Biochemist: The target is a secreted protein from Saccharothrix, or possibly one domain of it: MPPVDAECYVCSSASGERLHLWLKALPGGGVWAWLAESALPAVEFTREESDRLLTLWADLRRMLHAGESSDQLRCVVVTEVDSRQRTVLVYGLQEGFITYWRVGEPRDPVLLDLNAMDELIEAWTDVRT

The starting binder is a nanobody, numbered sequentially along its chain: QVQLVESGGGLVQAGDSLRLSCAASGRTSEDRLDAWFRQAPGKEREFVAAILWDAGEPYYADSVRGRFTISKDNAKNTVNLRMNSLKSEDTAIYYCAAQDLTFIININDPRDYDYWGQGTQVTVSS

Structure prediction before any mutation:
């Protein structure tokens, strides 16, 4: 069950599955994030990490808007809640889509077009405010 | 300081296998990404494979996926590259590289790697 004070951002996987990314503000301006369809635990971001993530997303969005693609993989090293273990979100840029997935899960990435990326940035920013 | 030393290069024939090793010395964090890059004459250094040291999670360039296997040996503090079904296109100097994990990293970009070996030559004859 998602936390009572979390907000949901709805998105899609590459295979077309409906996904629910739950976001919650943390003290000090951090963000707690949980993908409900994942078997893996929630992750959290400090304020500084959240700021850097938004910068990465803005860069990816700019490239997506320009119709670019890239073989380079951008990786975000995140911390699992409770266990404090490190894991990785891998971001790719294909023509028309940003993709990301969490290492350790079957590859059916979250698929973000320009509109979905804008909505994610807005949802993330709103949670932090 | 971290020092990386490659070994295992040589002259082989197409279809052969070869194993490269990268020994790390100095104080290194287990929170690191180790990688192999290669550079053919007249070409830019290109990504081959990487491994997250702690998790053991591998990543491969499309050109080598299914033929090459990256692995680690915690006891020897080494990273190994098993190269099967070698082709003439695989001829290059192979470099071991490492970077400490930060919040955002680029696996494929040699500019993000702070530590480099001196390289080992692999030559695949037809």
């Amino acid at each position: 069950m998602p936390p009572v004070d979390a907000e949901c951002y709805v998105c899609s996987s590459a295979s077309g599955e409906r996904l629910h990314l739950w976001l919650k503000a943390l003290p000090g301006g951090g963000v707690w994030a949980w993908l409900a369809e994942s078997a893996l635990p929630a992750v959290e971001f400090t304020r500084e990490e959240s700021d850097r993530l938004l910068t990465l997303w803005a860069d990816l969005r700019r490239m997506l808007h320009a119709g670019e693609s890239s073989d380079q993989l951008r990786c975000v090293v995140v911390t699992e809640v409770d266990s404090r273990q490190r894991t990785v979100l891998v971001y790719g840029l294909q023509e028309g889509f940003i993709t990301y997935w969490r290492v350790g899960e079957p590859r059916d990435p979250v698929l973000l077009d320009l509109n979905a990326m804008d909505e994610l940035i807005e949802a993330w920013t709103d949670v932090r405010t | 300081q971290v020092q990386l030393v490659e070994s295992g290069g040589g002259l082989v024939q197409a279809g052969d296998s070869l194993r490269l090793s990268c020994a790390a010395s100095g104080r290194t964090s287990e929170d690191r990404l180790d990688a192999w890059f290669r550079q053919a004459p007249g070409k830019e250094r290109e990504f081959v494979a990487a491994i997250l040291w702690d998790a053991g999670e591998p990543y491969y360039a499309d050109s080598v996926r299914g033929r090459f296997t990256i692995s680690k040996d915690n006891a020897k503090n080494t990273v190994n590259l098993r190269m099967n079904s070698l082709k003439s296109e695989d001829t290059a100097i192979y470099y071991c590289a490492a970077q400490d994990l930060t919040f955002i990293i680029n696996i494929n970009d040699p500019r993000d790697y702070d530590y480099w070996g001196q390289g080992t030559q692999v030559t695949v004859s037809s």

Structural biologist: The structures and the changes in binding are all computed predictions, not measurements.

Biochemist: The first step edits the binder's CDR3, asparagine 108 to tyrosine. What happens?

Structural biologist: Predicted binding is weaker than for the starting design, which remains our reference. Asn108 hydrogen-bonds to the backbone of target Asp71 and Leu73 and rests against Gln72. Tyrosine only leans on Leu73. That target loop probably suits a compact amide better than a bulky ring.

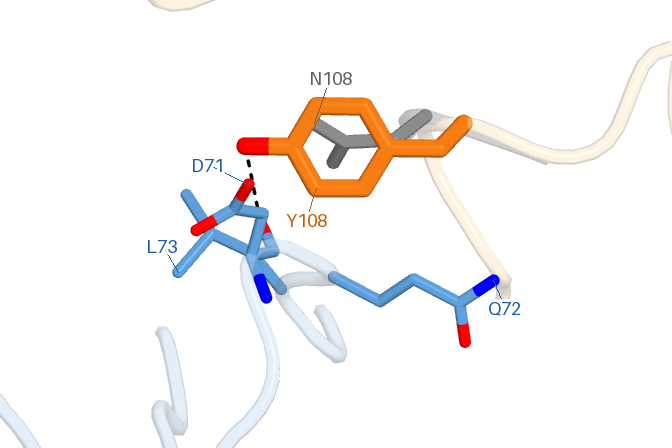
Asparagine 108 to tyrosine beside target Asp71, Gln72 and Leu73, with the old side chain gray, the new one orange and target residues blue. The close-ups each come from a single predicted structure, whose polar contacts are dashed; the text follows the consensus of the predictions, so the two can differ.

Biochemist: What about tyrosine 59 to alanine, in CDR2?

Structural biologist: Predicted affinity falls sharply, and the binder has no reliable placement. Tyr59 only grazes target Val88, Val90 and Val103, so its contacts don't explain a loss this large. The ring may help support the binder's own loops.

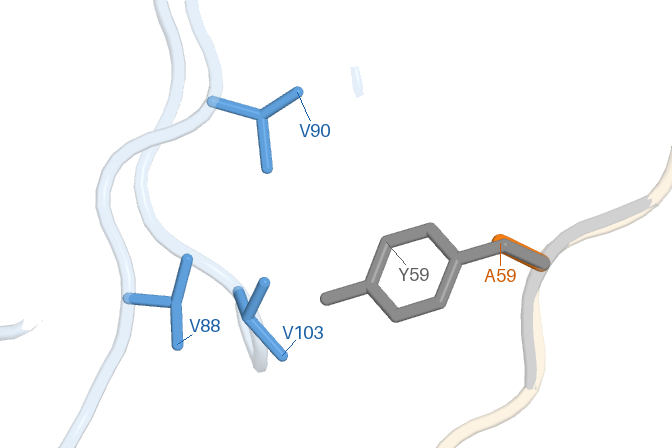
Tyrosine 59 to alanine, overlaid on the reference pose near target Val88, Val90 and Val103.

Biochemist: Next come four CDR3 edits together: isoleucine 104 to leucine, isoleucine 105 to leucine, isoleucine 107 to tryptophan and aspartate 109 to lysine.

Structural biologist: The set is predicted to be harmful. Leu104 keeps target Leu56 but loses Arg52, while Leu105 behaves like its predecessor. Trp107 touches more of the target but gives up the backbone hydrogen bond to Leu73. Lys109 settles against target Gln72, and binder Asp54 and Leu101 engage target Arg86. The lost backbone bond is a plausible cause, though no edit is isolated.

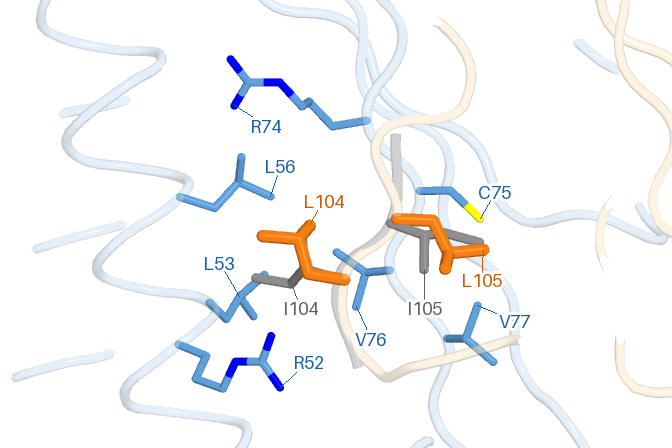
Isoleucine 104 to leucine and isoleucine 105 to leucine, with target Arg52, Leu56, Cys75 and Val77.

Biochemist: And phenylalanine 103 to tyrosine, also in CDR3?

Structural biologist: That is predicted to diminish binding. Phe103 nestles among target Phe45, Glu49, Arg52, Leu53, Val76 and Val77, between a helix and the strands, and its backbone hydrogen-bonds to that of Val77. Tyrosine keeps the bond, but its side chain retains only Glu49 and Arg52. The hydroxyl presumably keeps the ring out of the greasy part of this pocket.

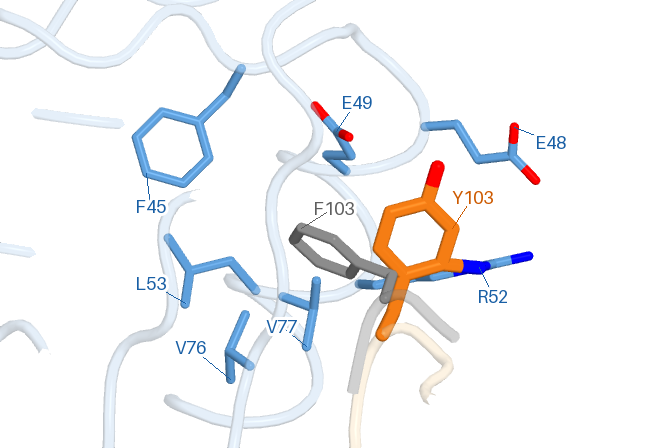
Phenylalanine 103 to tyrosine among target Phe45, Glu49, Arg52, Leu53, Val76 and Val77.

Biochemist: How about combining tyrosine 59 to phenylalanine, isoleucine 104 to valine, asparagine 106 to arginine and isoleucine 107 to valine?

Structural biologist: Predicted affinity is about the same, so the reference stays. Phe59 sits against target Leu73, Cys75 and Val90, and Arg106 lies along target Arg74. Val104 loses target Arg52, while Val107 trades Cys75 for Leu73 and keeps its backbone bond. Binder Glu57 also reaches target Trp101, and binder Phe103 reaches Val78. Gains and losses may cancel.

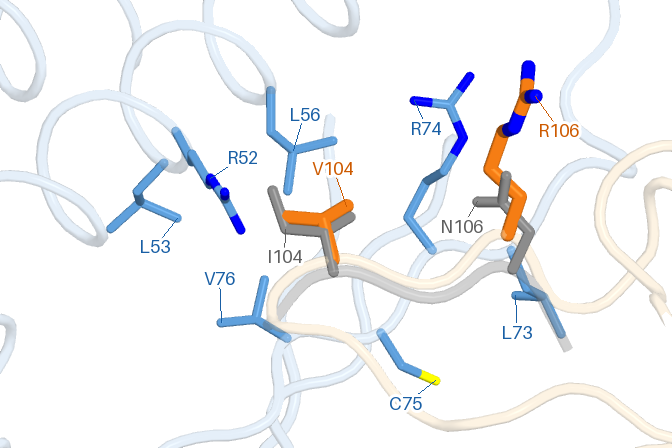
Isoleucine 104 to valine and asparagine 106 to arginine, with target Arg52, Leu56, Leu73 and Arg74.

Biochemist: What does phenylalanine 103 to isoleucine do?

Structural biologist: Predicted binding is much weaker, with no trustworthy pose. Isoleucine is hydrophobic too, but it is shorter and branches near the backbone, so it probably cannot fill the space between target Phe45, Leu53 and Val76 as a flat ring does.

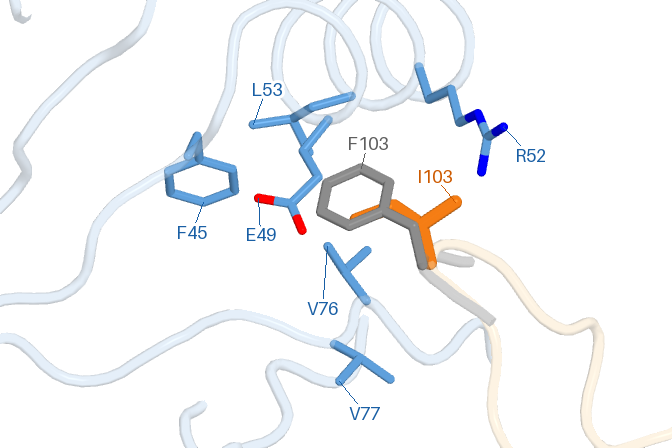
Phenylalanine 103 to isoleucine, with target Phe45, Arg52, Leu53 and Val76.

Biochemist: And phenylalanine 103 to proline?

Structural biologist: It is predicted to be very harmful, and again the placement is uncertain. Proline removes the aromatic ring and has no backbone NH, which could also disturb the pairing with target Val77.

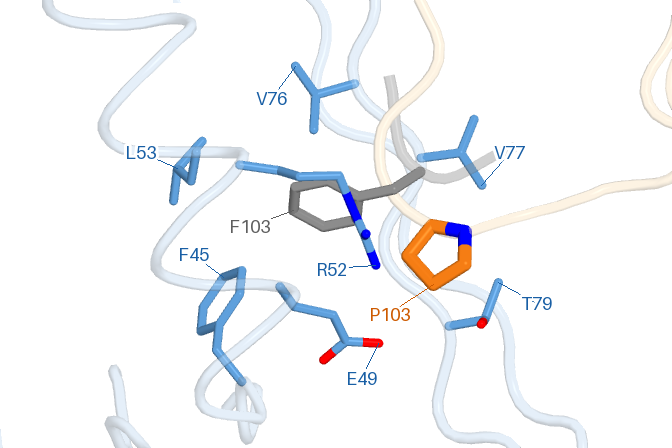
Phenylalanine 103 to proline, with target Phe45, Leu53, Val76 and Val77.

Biochemist: Then phenylalanine 103 to tryptophan?

Structural biologist: Predicted affinity falls steeply, and no dependable complex emerges. Aromatic character alone seems insufficient: the double ring is probably too large for the pocket that accommodates phenylalanine.

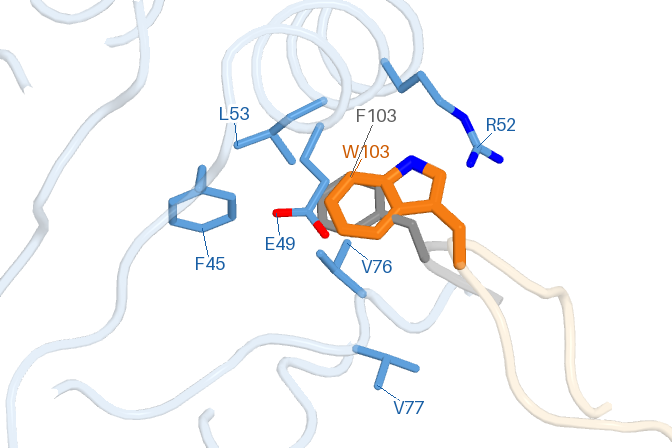
Phenylalanine 103 to tryptophan, overlaid on the reference pose among target Phe45, Glu49, Arg52 and Leu53.

Biochemist: In CDR2, what comes of alanine 55 to tryptophan?

Structural biologist: Predicted binding is much stronger, and this becomes the reference. Ala55 makes no lasting contact, whereas tryptophan spreads across target Thr87 and Val88, on a strand, and the loop residue Val103. The broad ring likely buries a mostly nonpolar patch that a methyl group cannot reach.

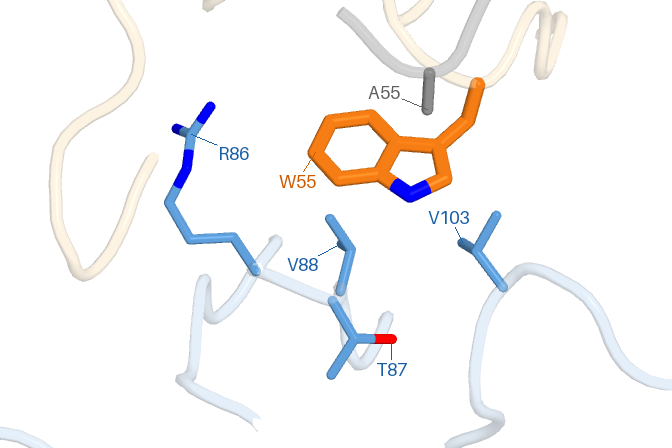
Alanine 55 to tryptophan, with target Arg86, Thr87, Val88 and Val103.

Biochemist: With Trp55 carried forward, what about asparagine 106 to proline, in CDR3?

Structural biologist: That edit is predicted to diminish binding. In this reference, Asn106 hydrogen-bonds to target Gln72 and touches Arg74; proline keeps only the Arg74 contact. Target Arg86 also exchanges binder Asp31 for Trp55. Proline may strain a stretch whose flanking residues pair with the target's backbone.

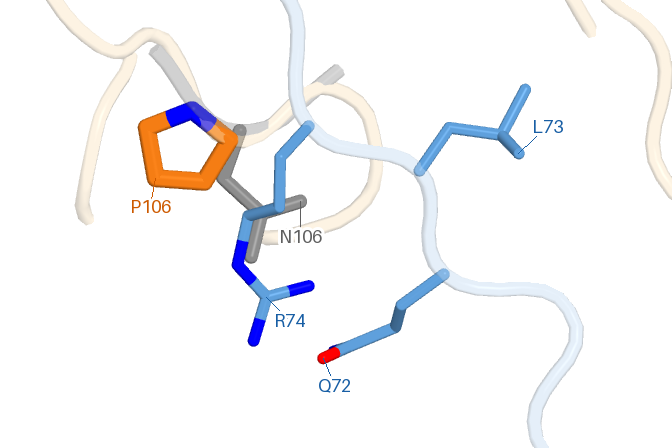
Asparagine 106 to proline beside target Gln72, Leu73 and Arg74.

Biochemist: And asparagine 108 to glutamine?

Structural biologist: It is predicted to be harmless, with no real gain, so it is not kept here. The longer amide still hydrogen-bonds to the target's backbone, at Asp71 and Gln72 instead of Asp71 and Leu73, and binder Asn106 gains a bond to Arg74. Unlike tyrosine, glutamine appears to preserve the chemistry this loop suits.

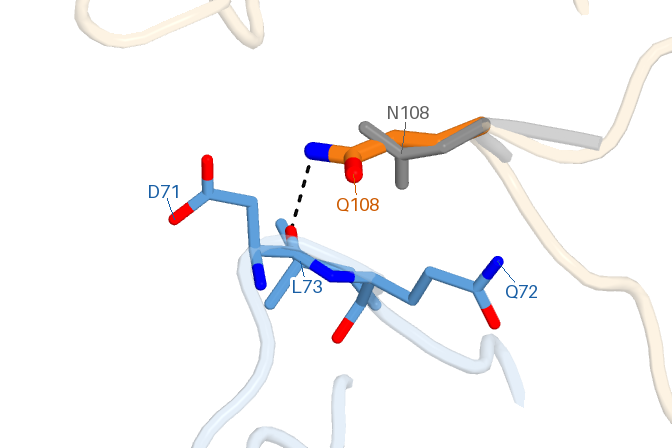
Asparagine 108 to glutamine beside target Asp71, Gln72 and Leu73.

Biochemist: What does isoleucine 107 to valine do by itself?

Structural biologist: Predicted affinity rises, and Val107 joins the reference. It keeps the backbone bond and side-chain contact with target Leu73 but releases Cys75, which binder Tyr59 now touches. Binder Trp55 also gains target Arg86. Trimming one carbon may let the neighbors settle closer.

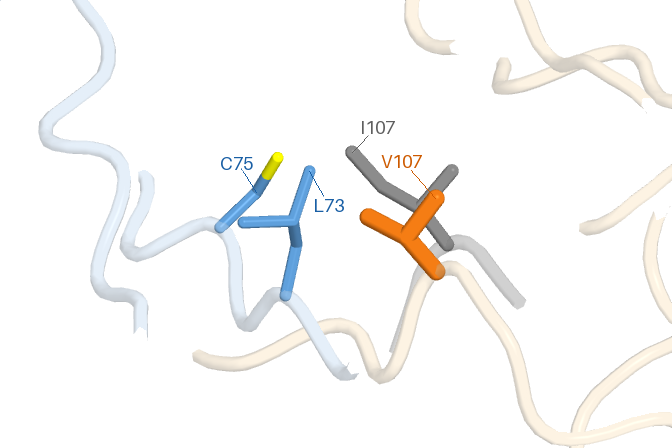
Isoleucine 107 to valine, with target Leu73 and Cys75.

Biochemist: Now a CDR3 group: glutamine 99 to valine, isoleucine 104 to leucine, asparagine 106 to valine and asparagine 108 to glutamine.

Structural biologist: Together they are predicted to boost binding, and all four enter the reference. Position 99 has no persistent target contact before or after. Leu104 shifts from the helix residues Arg52 and Leu56 to target Arg74. Val106 gives up a hydrogen bond to Arg74 and rests on Gln72, while Gln108 keeps the bonds to the Asp71 and Leu73 backbone. Binder Phe103 regains target Leu53, and Tyr59 loses Cys75. Valine favors an extended backbone, which might steady the loop, but no single edit can take the credit.

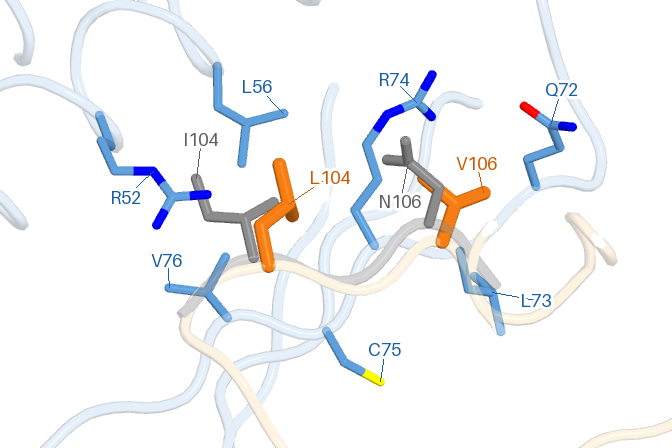
Isoleucine 104 to leucine and asparagine 106 to valine, with target Arg52, Leu56, Gln72 and Arg74.

Biochemist: What about edits across the CDRs: aspartate 31 to glutamate, glutamate 57 to aspartate, tyrosine 59 to asparagine and phenylalanine 103 to tyrosine?

Structural biologist: Predicted binding is far weaker. Glu31, in CDR1, gains a salt bridge to target Arg86, and binder Leu52 reaches Cys75. Asp57 keeps its salt bridge to target Arg107 but loses the hydrogen bond to target Trp101. Asn59 loses target Val90, and Tyr103 retains just Arg52 and the Val77 backbone bond. That tyrosine is already unfavorable alone, so it probably contributes, though the others may too.

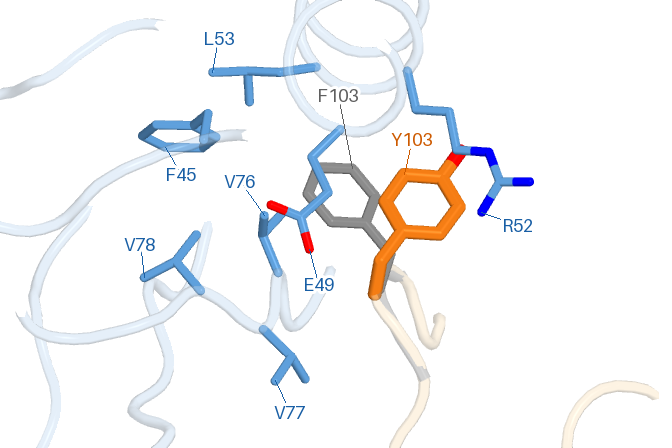
Phenylalanine 103 to tyrosine, with target Phe45, Arg52, Leu53 and Val77.

Biochemist: And isoleucine 105 to leucine, alone?

Structural biologist: Predicted affinity is essentially unchanged, and Ile105 stays. Both residues make the same backbone hydrogen bond with target Cys75. The main chain seems to do the work here, and either hydrophobic isomer serves.

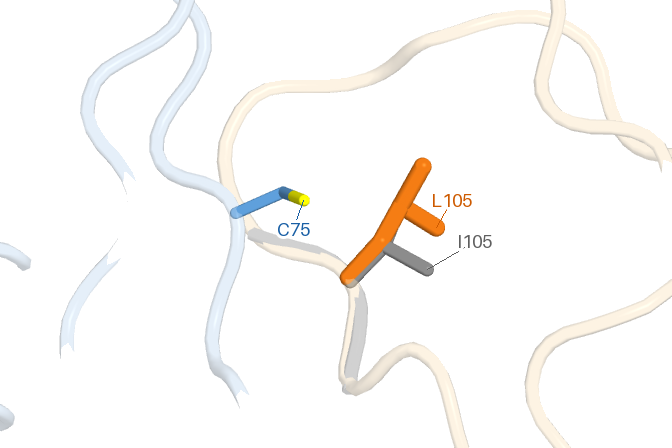
Isoleucine 105 to leucine beside target Cys75.

Biochemist: How does valine 107 to phenylalanine fare?

Structural biologist: It is predicted to diminish binding greatly. The ring keeps the backbone bond to target Leu73 and adds Cys75 and Val90. Elsewhere, binder Leu52 gains target Val103, but binder Glu57 loses its bond to target Trp101. Bulk here may crowd CDR2, which would fit both the advantage of valine over isoleucine and the result for the set containing Trp107.

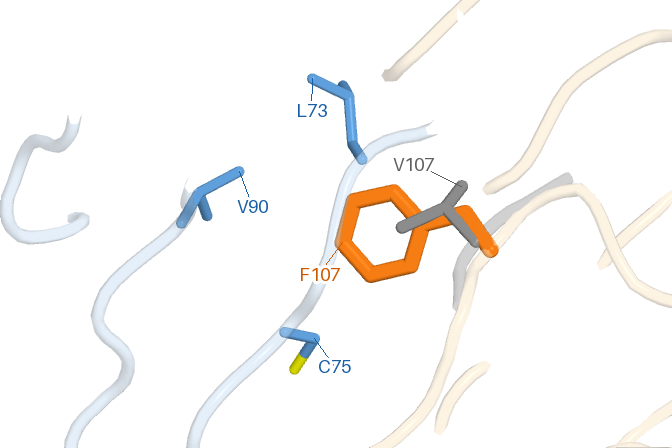
Valine 107 to phenylalanine, with target Leu73, Cys75 and Val90.

Biochemist: What about phenylalanine 103 to threonine?

Structural biologist: The edit is predicted to be severely harmful. Small, polar threonine merely brushes target Arg52, Cys75 and Val77, without the backbone bond. Binder Trp55 also loses target Arg86, and Glu57 loses its salt bridge to target Arg107. Emptying the pocket apparently loosens CDR2's hold as well.

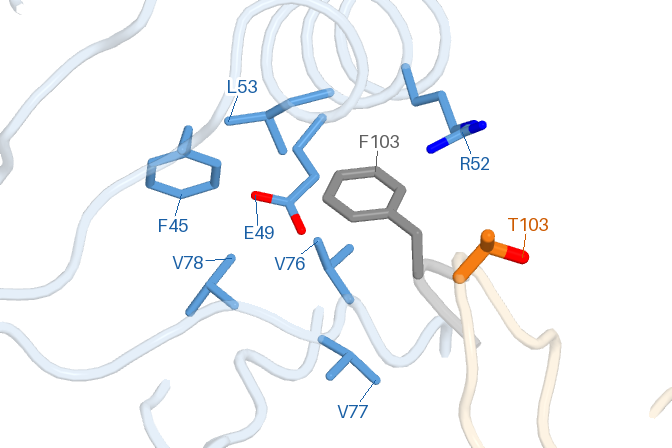
Phenylalanine 103 to threonine, with target Phe45, Arg52, Leu53 and Val77.

Biochemist: And leucine 101 to proline, in CDR3?

Structural biologist: Predicted affinity falls, so the reference stands. Leu101 touches target Val77 and hydrogen-bonds through its backbone to Arg86. Proline rests against Arg86 but loses both interactions, while binder Leu52 gains target Val103. Its short, rigid ring probably cannot reach Val77 and may turn the backbone away.

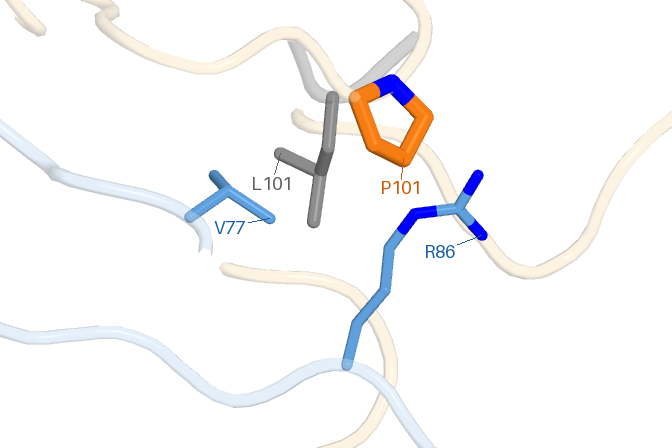
Leucine 101 to proline, with target Val77 and Arg86.

Biochemist: Which design is best overall?

Structural biologist: The one carrying Trp55, Val99, Leu104, Val106, Val107 and Gln108. Its predicted binding is much stronger than the starting design's, and its interface is modelled with confidence.

Its sequence is: QVQLVESGGGLVQAGDSLRLSCAASGRTSEDRLDAWFRQAPGKEREFVAAILWDWGEPYYADSVRGRFTISKDNAKNTVNLRMNSLKSEDTAIYYCAAVDLTFLIVVQDPRDYDYWGQGTQVTVSS

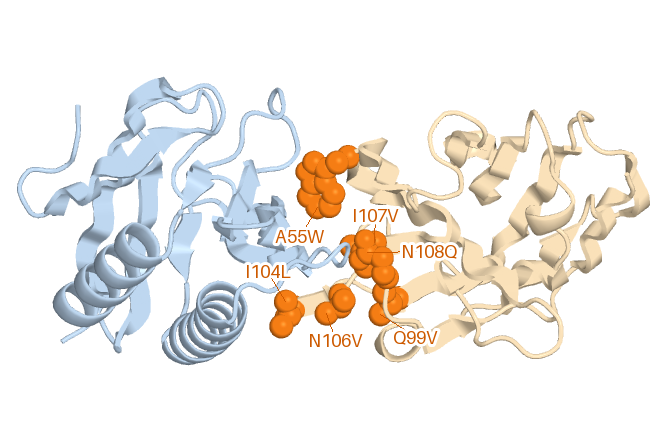
The whole final complex, with the target pale blue, the binder pale orange and side chains that differ from the start as orange spheres.

Biochemist: So what does this target want from a binder?

Structural biologist: The predictions favor an extended CDR3 whose positions 103, 105 and 107 pair backbone to backbone with target Val77, Cys75 and Leu73. Binder position 103 needs phenylalanine, in the pocket lined by target Phe45, Leu53 and Val76. The binder does best with small valine at 107 and leucine at 101, and accepts isoleucine or leucine at 105. An amide at 108 suits the target's loop backbone around Asp71. Binder Leu104 and Val106 are supported only as part of a group.

In CDR2, the predictions favor tryptophan at 55 over target Val88 and Val103, and an aromatic ring at 59, with Glu57 reaching target Trp101 and Arg107. They argue against replacing binder Phe103, shrinking Tyr59, putting large rings at 107 or 108, and placing proline at 101 or 106, even where such an edit brings new contacts.